Q: What are the two sequences?

A: The target is an ArnR1-like winged helix-turn-helix domain-containing protein from Candidatus Lokiarchaeota archaeon: MEKTAHDPSEKDKETLLSFRYLLGEMGIQMLVAIYRGANTKTAIQLLSGVPMSCVIGRLPVLLNLNLVYQTQEEYHVTEKGIQFLKVTDQD

The starting design is a 66-residue minibinder: PSPPPALAAALEGLSILERMYLFLEMGEEQEREFLRQTSDPEMRREYREDSRRWRRDVLAGIRAAQ

Predicted structure:
Amino acid sequence: MEKTAHDPSEKDKETLLSFRYLLGEMGIQMLVAIYRGANTKTAIQLLSGVPMSCVIGRLPVLLNLNLVYQTQEEYHVTEKGIQFLKVTDQD
Amino acid sequence: PSPPPALAAALEGLSILERMYLFLEMGEEQEREFLRQTSDPEMRREYREDSRRWRRDVLAGIRAAQ
């Protein structure tokens, strides 16, 4: 696990859990869709069921929290995003 | 690559509450910009409704974190 009592990993887990409040149900649904292979806004909309206007509004949150990254117009989940999905039992 | 890494690092230096308030401000700015650029009544209505729901949920998270 970890070797020191003041290791940031406990703080990191608390930080990850707090992202639930910033993402909301729709943000979590979008992250799940991206994890399952949706890599464009349209694919995210179709797989998550989230309206396009909401997809547009939540993608910056996912990017700024480093749960998702974008390369050449495609969205992909980060390692931190996978950790978030595991902590919240969404994988 | 994990863009934007500099912003993510800056956010990690903030407390949970500071982060939540920062995102509330960002959401308000995003809403103003979206509505400035969008004339479709249905898209405007959907965005406003989502923004209200999102802000409500963030505020609930702030109360839970106190």

Q: Where does it sit?

A: Its second and third helices cover a mostly helical target surface, including Y21, L22, V61 and L65, with polar S53, R58 and N64 nearby. All structures and binding outcomes here are computed, not measured. Substitutions are always in the binder, and each design is compared with the reference, the best so far.

Q: What does S2D do? S2, in the opening loop, grazes target Y69.

A: It is predicted to be neutral, so the reference stays. D2 finds no lasting partner, suggesting this position matters little, while binder M43 now meets target S53.

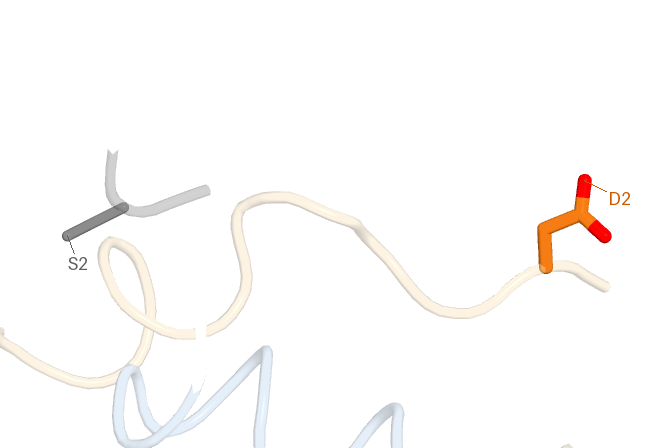
S2D, with the old binder overlaid on the new pose, has no target residue near enough to draw; close-ups show old side chains gray, new ones orange and target residues blue. These views use one predicted model apiece and draw its polar contacts as dashes; only those that persist from model to model count as bonds in the text.

Q: And P4E+E12S? Loop residue P4 brushes target L63 and N64; E12, in helix 1, has no steady contact.

A: The pair is predicted to be deleterious and is dropped. No reliable pose emerges, and these faint contacts do not explain why.

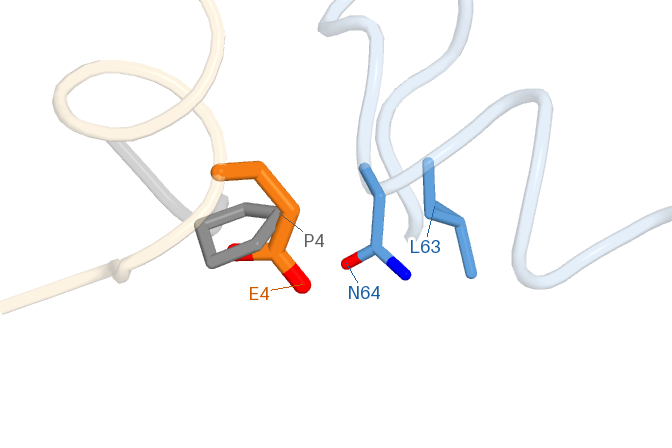
P4E beside target L63 and N64.

Q: Y47, in helix 3, rests against target G57. What about Y47G?

A: Predicted affinity falls, and the binder's placement becomes uncertain. The ring probably covers backbone that the target's glycine leaves exposed; a glycine in the binder removes that cover and may loosen the helix.

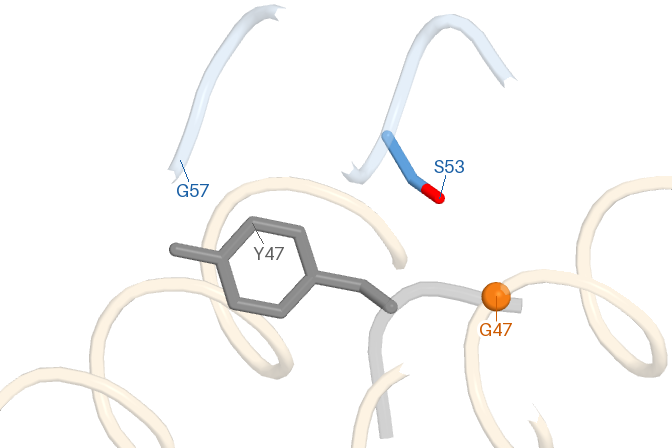
Y47G with target S53 and G57.

Q: E46V+G61L changes helix 3 residues that skim target S53 and Y21, respectively. How does it fare?

A: It scores below the reference, without a dependable pose. Valine loses a polar group and leucine might crowd Y21, but their effects cannot be separated.

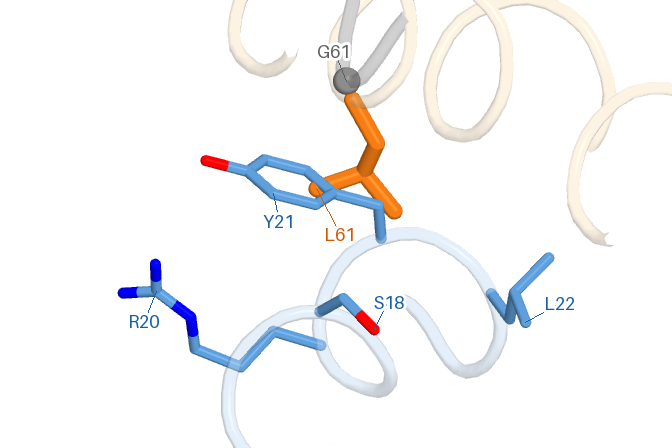
G61L, overlaid on the earlier pose, near target S18, R20, Y21 and L22.

Q: What of Q30G+E46K? Q30, in helix 2, lies against target P60, and E46 skims target S53.

A: This is expected to reduce affinity. The pose is unresolved, and either the lost glutamine side chain or the reversed charge could be responsible.

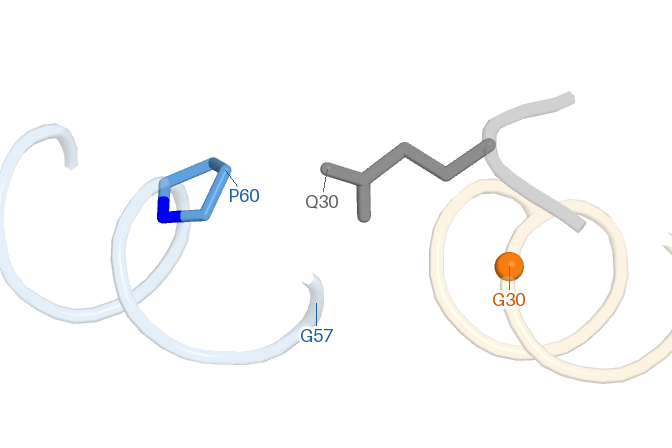
Q30G with target G57 and P60.

Q: M43, in helix 3, has no lasting target contact in the reference. What does M43F do?

A: It is predicted to be damaging, leaving no convincing pose. The contacts offer no explanation, though a rigid ring may fit less well than flexible methionine.

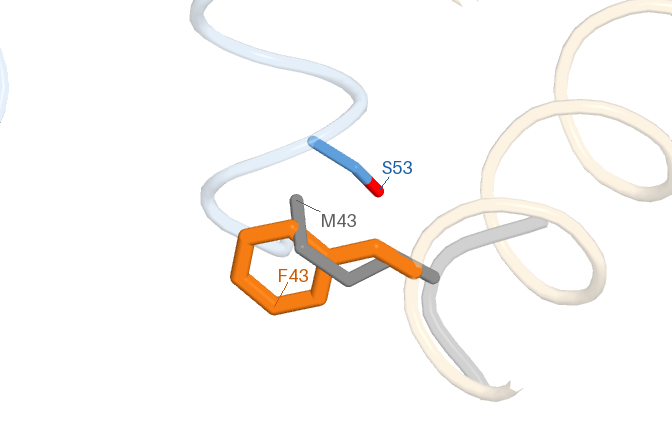
M43F near target S53.

Q: And L11I+F34R? L11, in helix 1, grazes target N64; F34, in helix 2, has no steady partner.

A: Predicted affinity drops, and no trustworthy pose results. Changing these hydrophobic residues might disturb the binder's own packing.

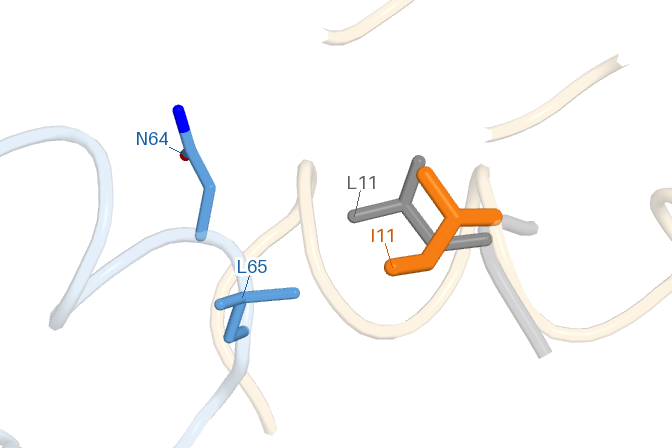
L11I, overlaid on the earlier pose, beside target N64 and L65.

Q: In helix 3, R53 has no steady target contact and V58 sits against target L22. What about R53M+V58Y?

A: The design scores below the reference, with its placement unclear. Tyrosine may be too large beside L22, although R53M could contribute.

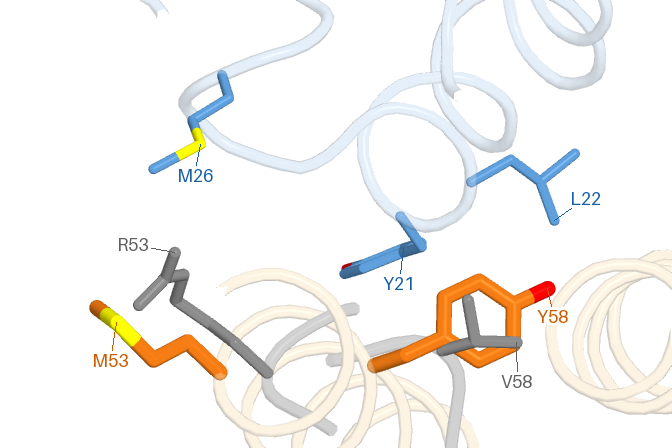
V58Y and R53M with target Y21, L22 and M26.

Q: M20, in helix 2, leans on target Y21. What does M20F do?

A: Predicted affinity rises sharply, making this the new reference. F20 contacts target S18, Y21 and L22, so its broad ring probably fills this patch more completely. Elsewhere, binder E46 gains a hydrogen bond to target S53, and binder W54 packs against target L22.

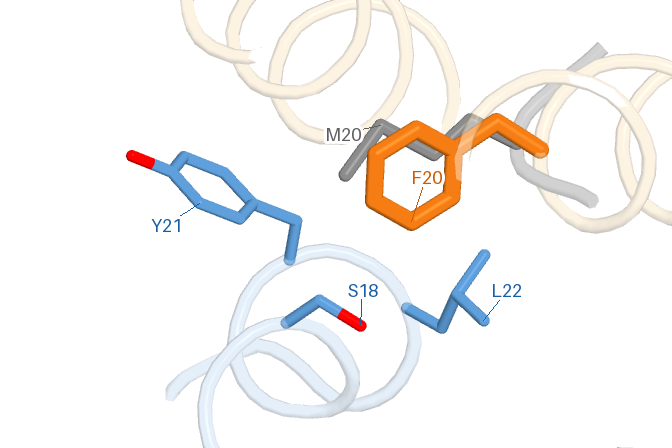
M20F with target S18, Y21 and L22.

Q: F23, on the same helix, touches target L22, V61, N64 and L65. What happens with F23V?

A: It is predicted to be strongly deleterious. No credible pose remains; valine is probably too short to span this largely hydrophobic surface between target helices.

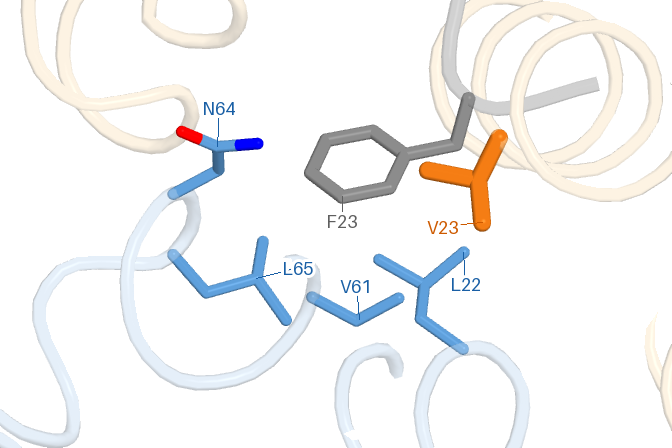
F23V with target L22, V61, N64 and L65.

Q: And F20L, where the ring meets target S18, Y21 and L22?

A: That scores far below the reference, and the pose becomes uncertain. Since phenylalanine outperforms both leucine and methionine, a flat aromatic shape seems to matter beyond hydrophobicity alone.

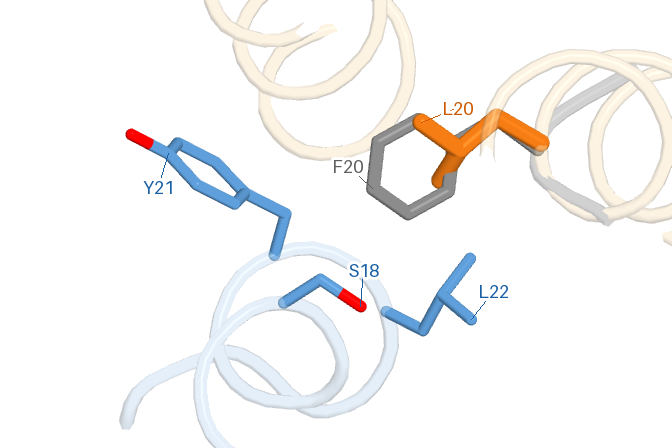
F20L, overlaid on the earlier pose, with target S18, Y21 and L22.

Q: What about P1S+W54M? Terminal P1 brushes target Y69. W54, in helix 3, contacts target L22, R58 and V61 and hydrogen-bonds to the L22 backbone.

A: The pair is predicted to be beneficial and becomes the reference. S1 has no steady partner, M54 keeps only the R58 contact, and binder M43 now meets target S53. The contacts do not readily explain the gain, and neither substitution can be credited alone, but the tryptophan's hydrogen bond appears dispensable.

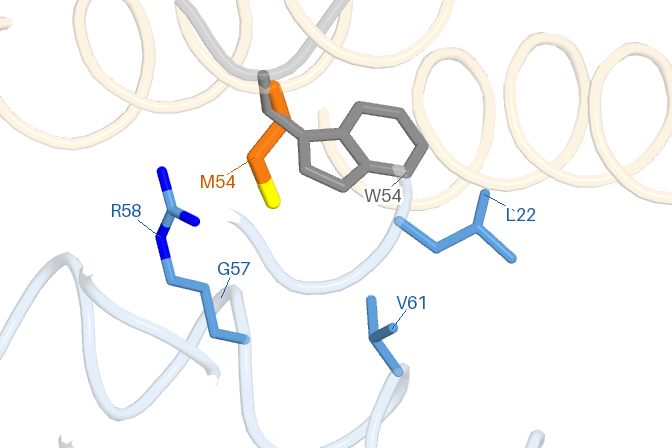
W54M with target L22, G57, R58 and V61.

Q: Q30 lies against target P60, while A64, in helix 3, grazes target Y21. How does Q30D+A64I fare?

A: Predicted affinity falls steeply. I64 does pack against Y21, but D30 hardly reaches P60, and binder R19 loses target F19. Aspartate may be too short, or isoleucine may shift the binder.

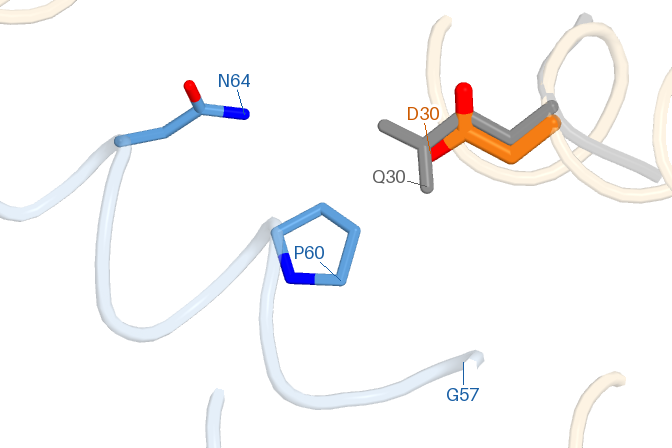
Q30D with target G57, P60 and N64.

Q: What about A64P, at that same light contact with target Y21?

A: It is predicted to be highly damaging, with no reliable pose. Proline lacks a backbone amide hydrogen and probably distorts the end of helix 3.

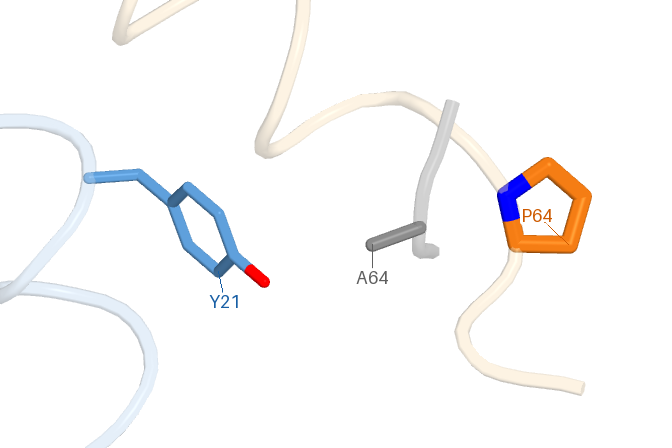
A64P, overlaid on the earlier pose, beside target Y21.

Q: M43 now touches target S53. What does M43I do?

A: It is expected to reduce affinity greatly. I43 loses that contact, while binder P3 picks up target L63. Together with M43F, this suggests that a flexible, unbranched side chain suits the position.

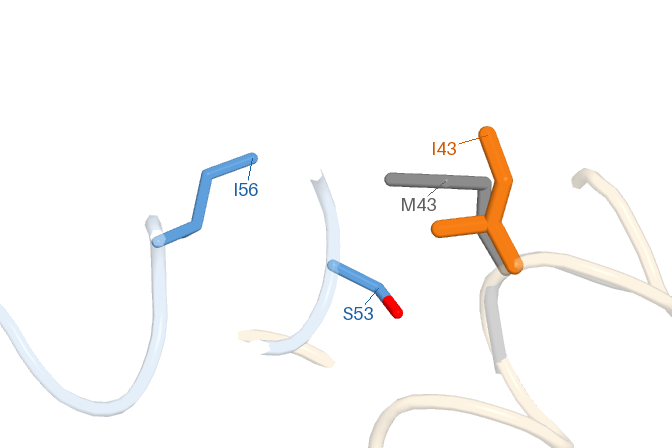
M43I with target S53 and I56.

Q: And V58I+A65Y? V58 rests on target L22; A65, at the end of helix 3, has no lasting contact.

A: This scores above the reference and replaces it. I58 retains L22, while Y65 packs against target E14, S18 and Y21 and hydrogen-bonds to E14. Tyrosine's ring and hydroxyl plausibly suit this partly polar edge, though I58 may share the credit.

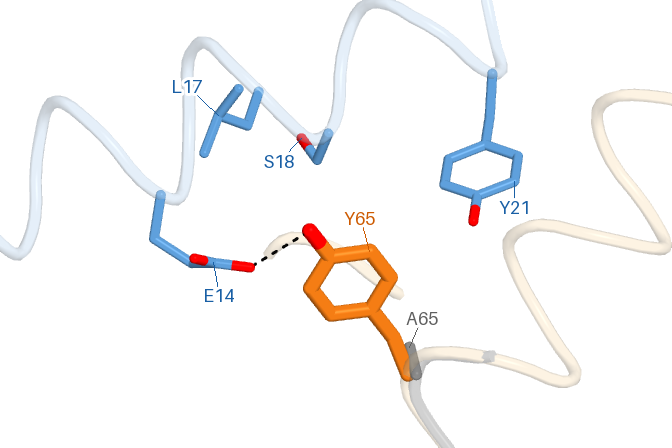
A65Y with target E14, L17, S18 and Y21.

Q: What of Q30M+D57E? Q30 now hydrogen-bonds to the target's G57 backbone as well as touching P60. D57, in helix 3, skims target Y21 and G24.

A: Predicted affinity drops sharply. M30 only grazes target G57 and V61, and E57 only Y21. Binder I16 loses target T15, and binder R19 loses target F19 and L22. Methionine cannot replace the amide's hydrogen bond, a plausible cause, although every substitution of Q30 comes paired with another.

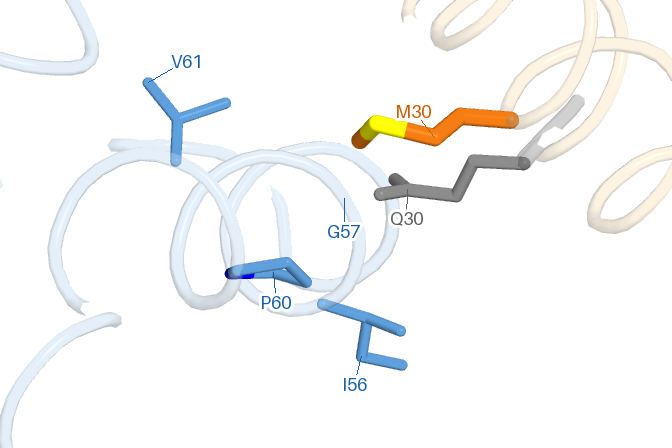
Q30M with target I56, G57, P60 and V61.

Q: And A8S+D50A? A8, in helix 1, brushes target N64 and N66. D50, in helix 3, touches target C54 and forms a salt bridge with target R58.

A: The pair is predicted to be severely deleterious, with no settled pose. Losing the salt bridge is the likelier cause, but A8S is not excluded.

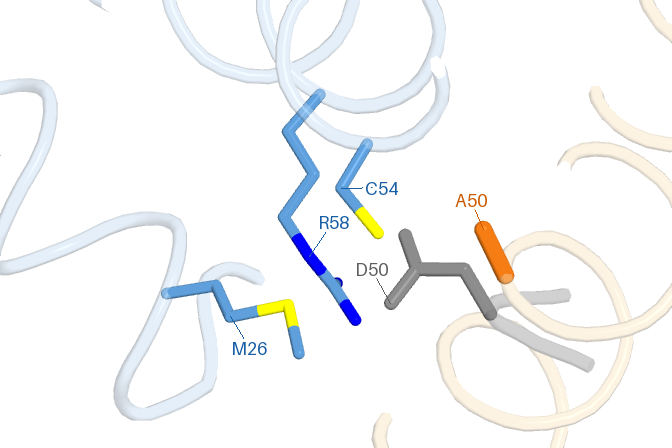
D50A with target M26, C54 and R58.

Q: Which design is best overall?

A: The one carrying P1S+M20F+W54M+V58I+A65Y, which scores far above the start and has a confidently predicted interface: SSPPPALAAALEGLSILERFYLFLEMGEEQEREFLRQTSDPEMRREYREDSRRMRRDILAGIRAYQ

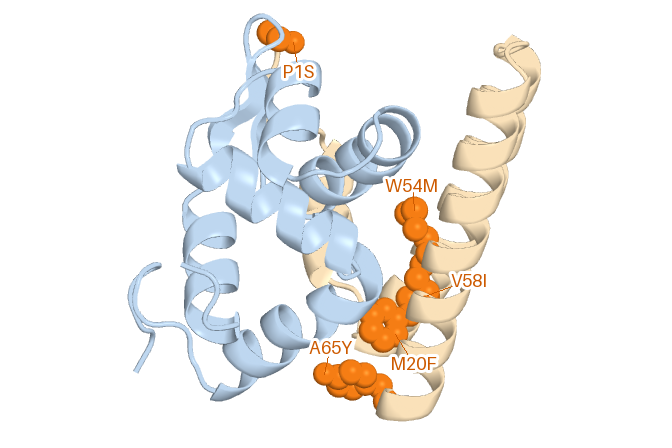
The final complex, with the target pale blue, the binder pale orange and side chains that differ from the start as orange spheres.

Q: What does this target want from a binder?

A: The predictions most clearly favor aromatic rings: binder F20 against target S18, Y21 and L22, binder F23 across target L22, V61, N64 and L65, and binder Y47 over target G57. Flexible methionine is preferred at binder position 43.

With less certainty, because the evidence comes from paired substitutions, they favor binder D50 opposite target R58, Q30 by the target's G57 backbone, Y65 reaching target E14, and medium-sized hydrophobic residues at binder positions 54 and 58. They argue against shrinking the central rings, removing those polar partners, or putting proline at binder position 64.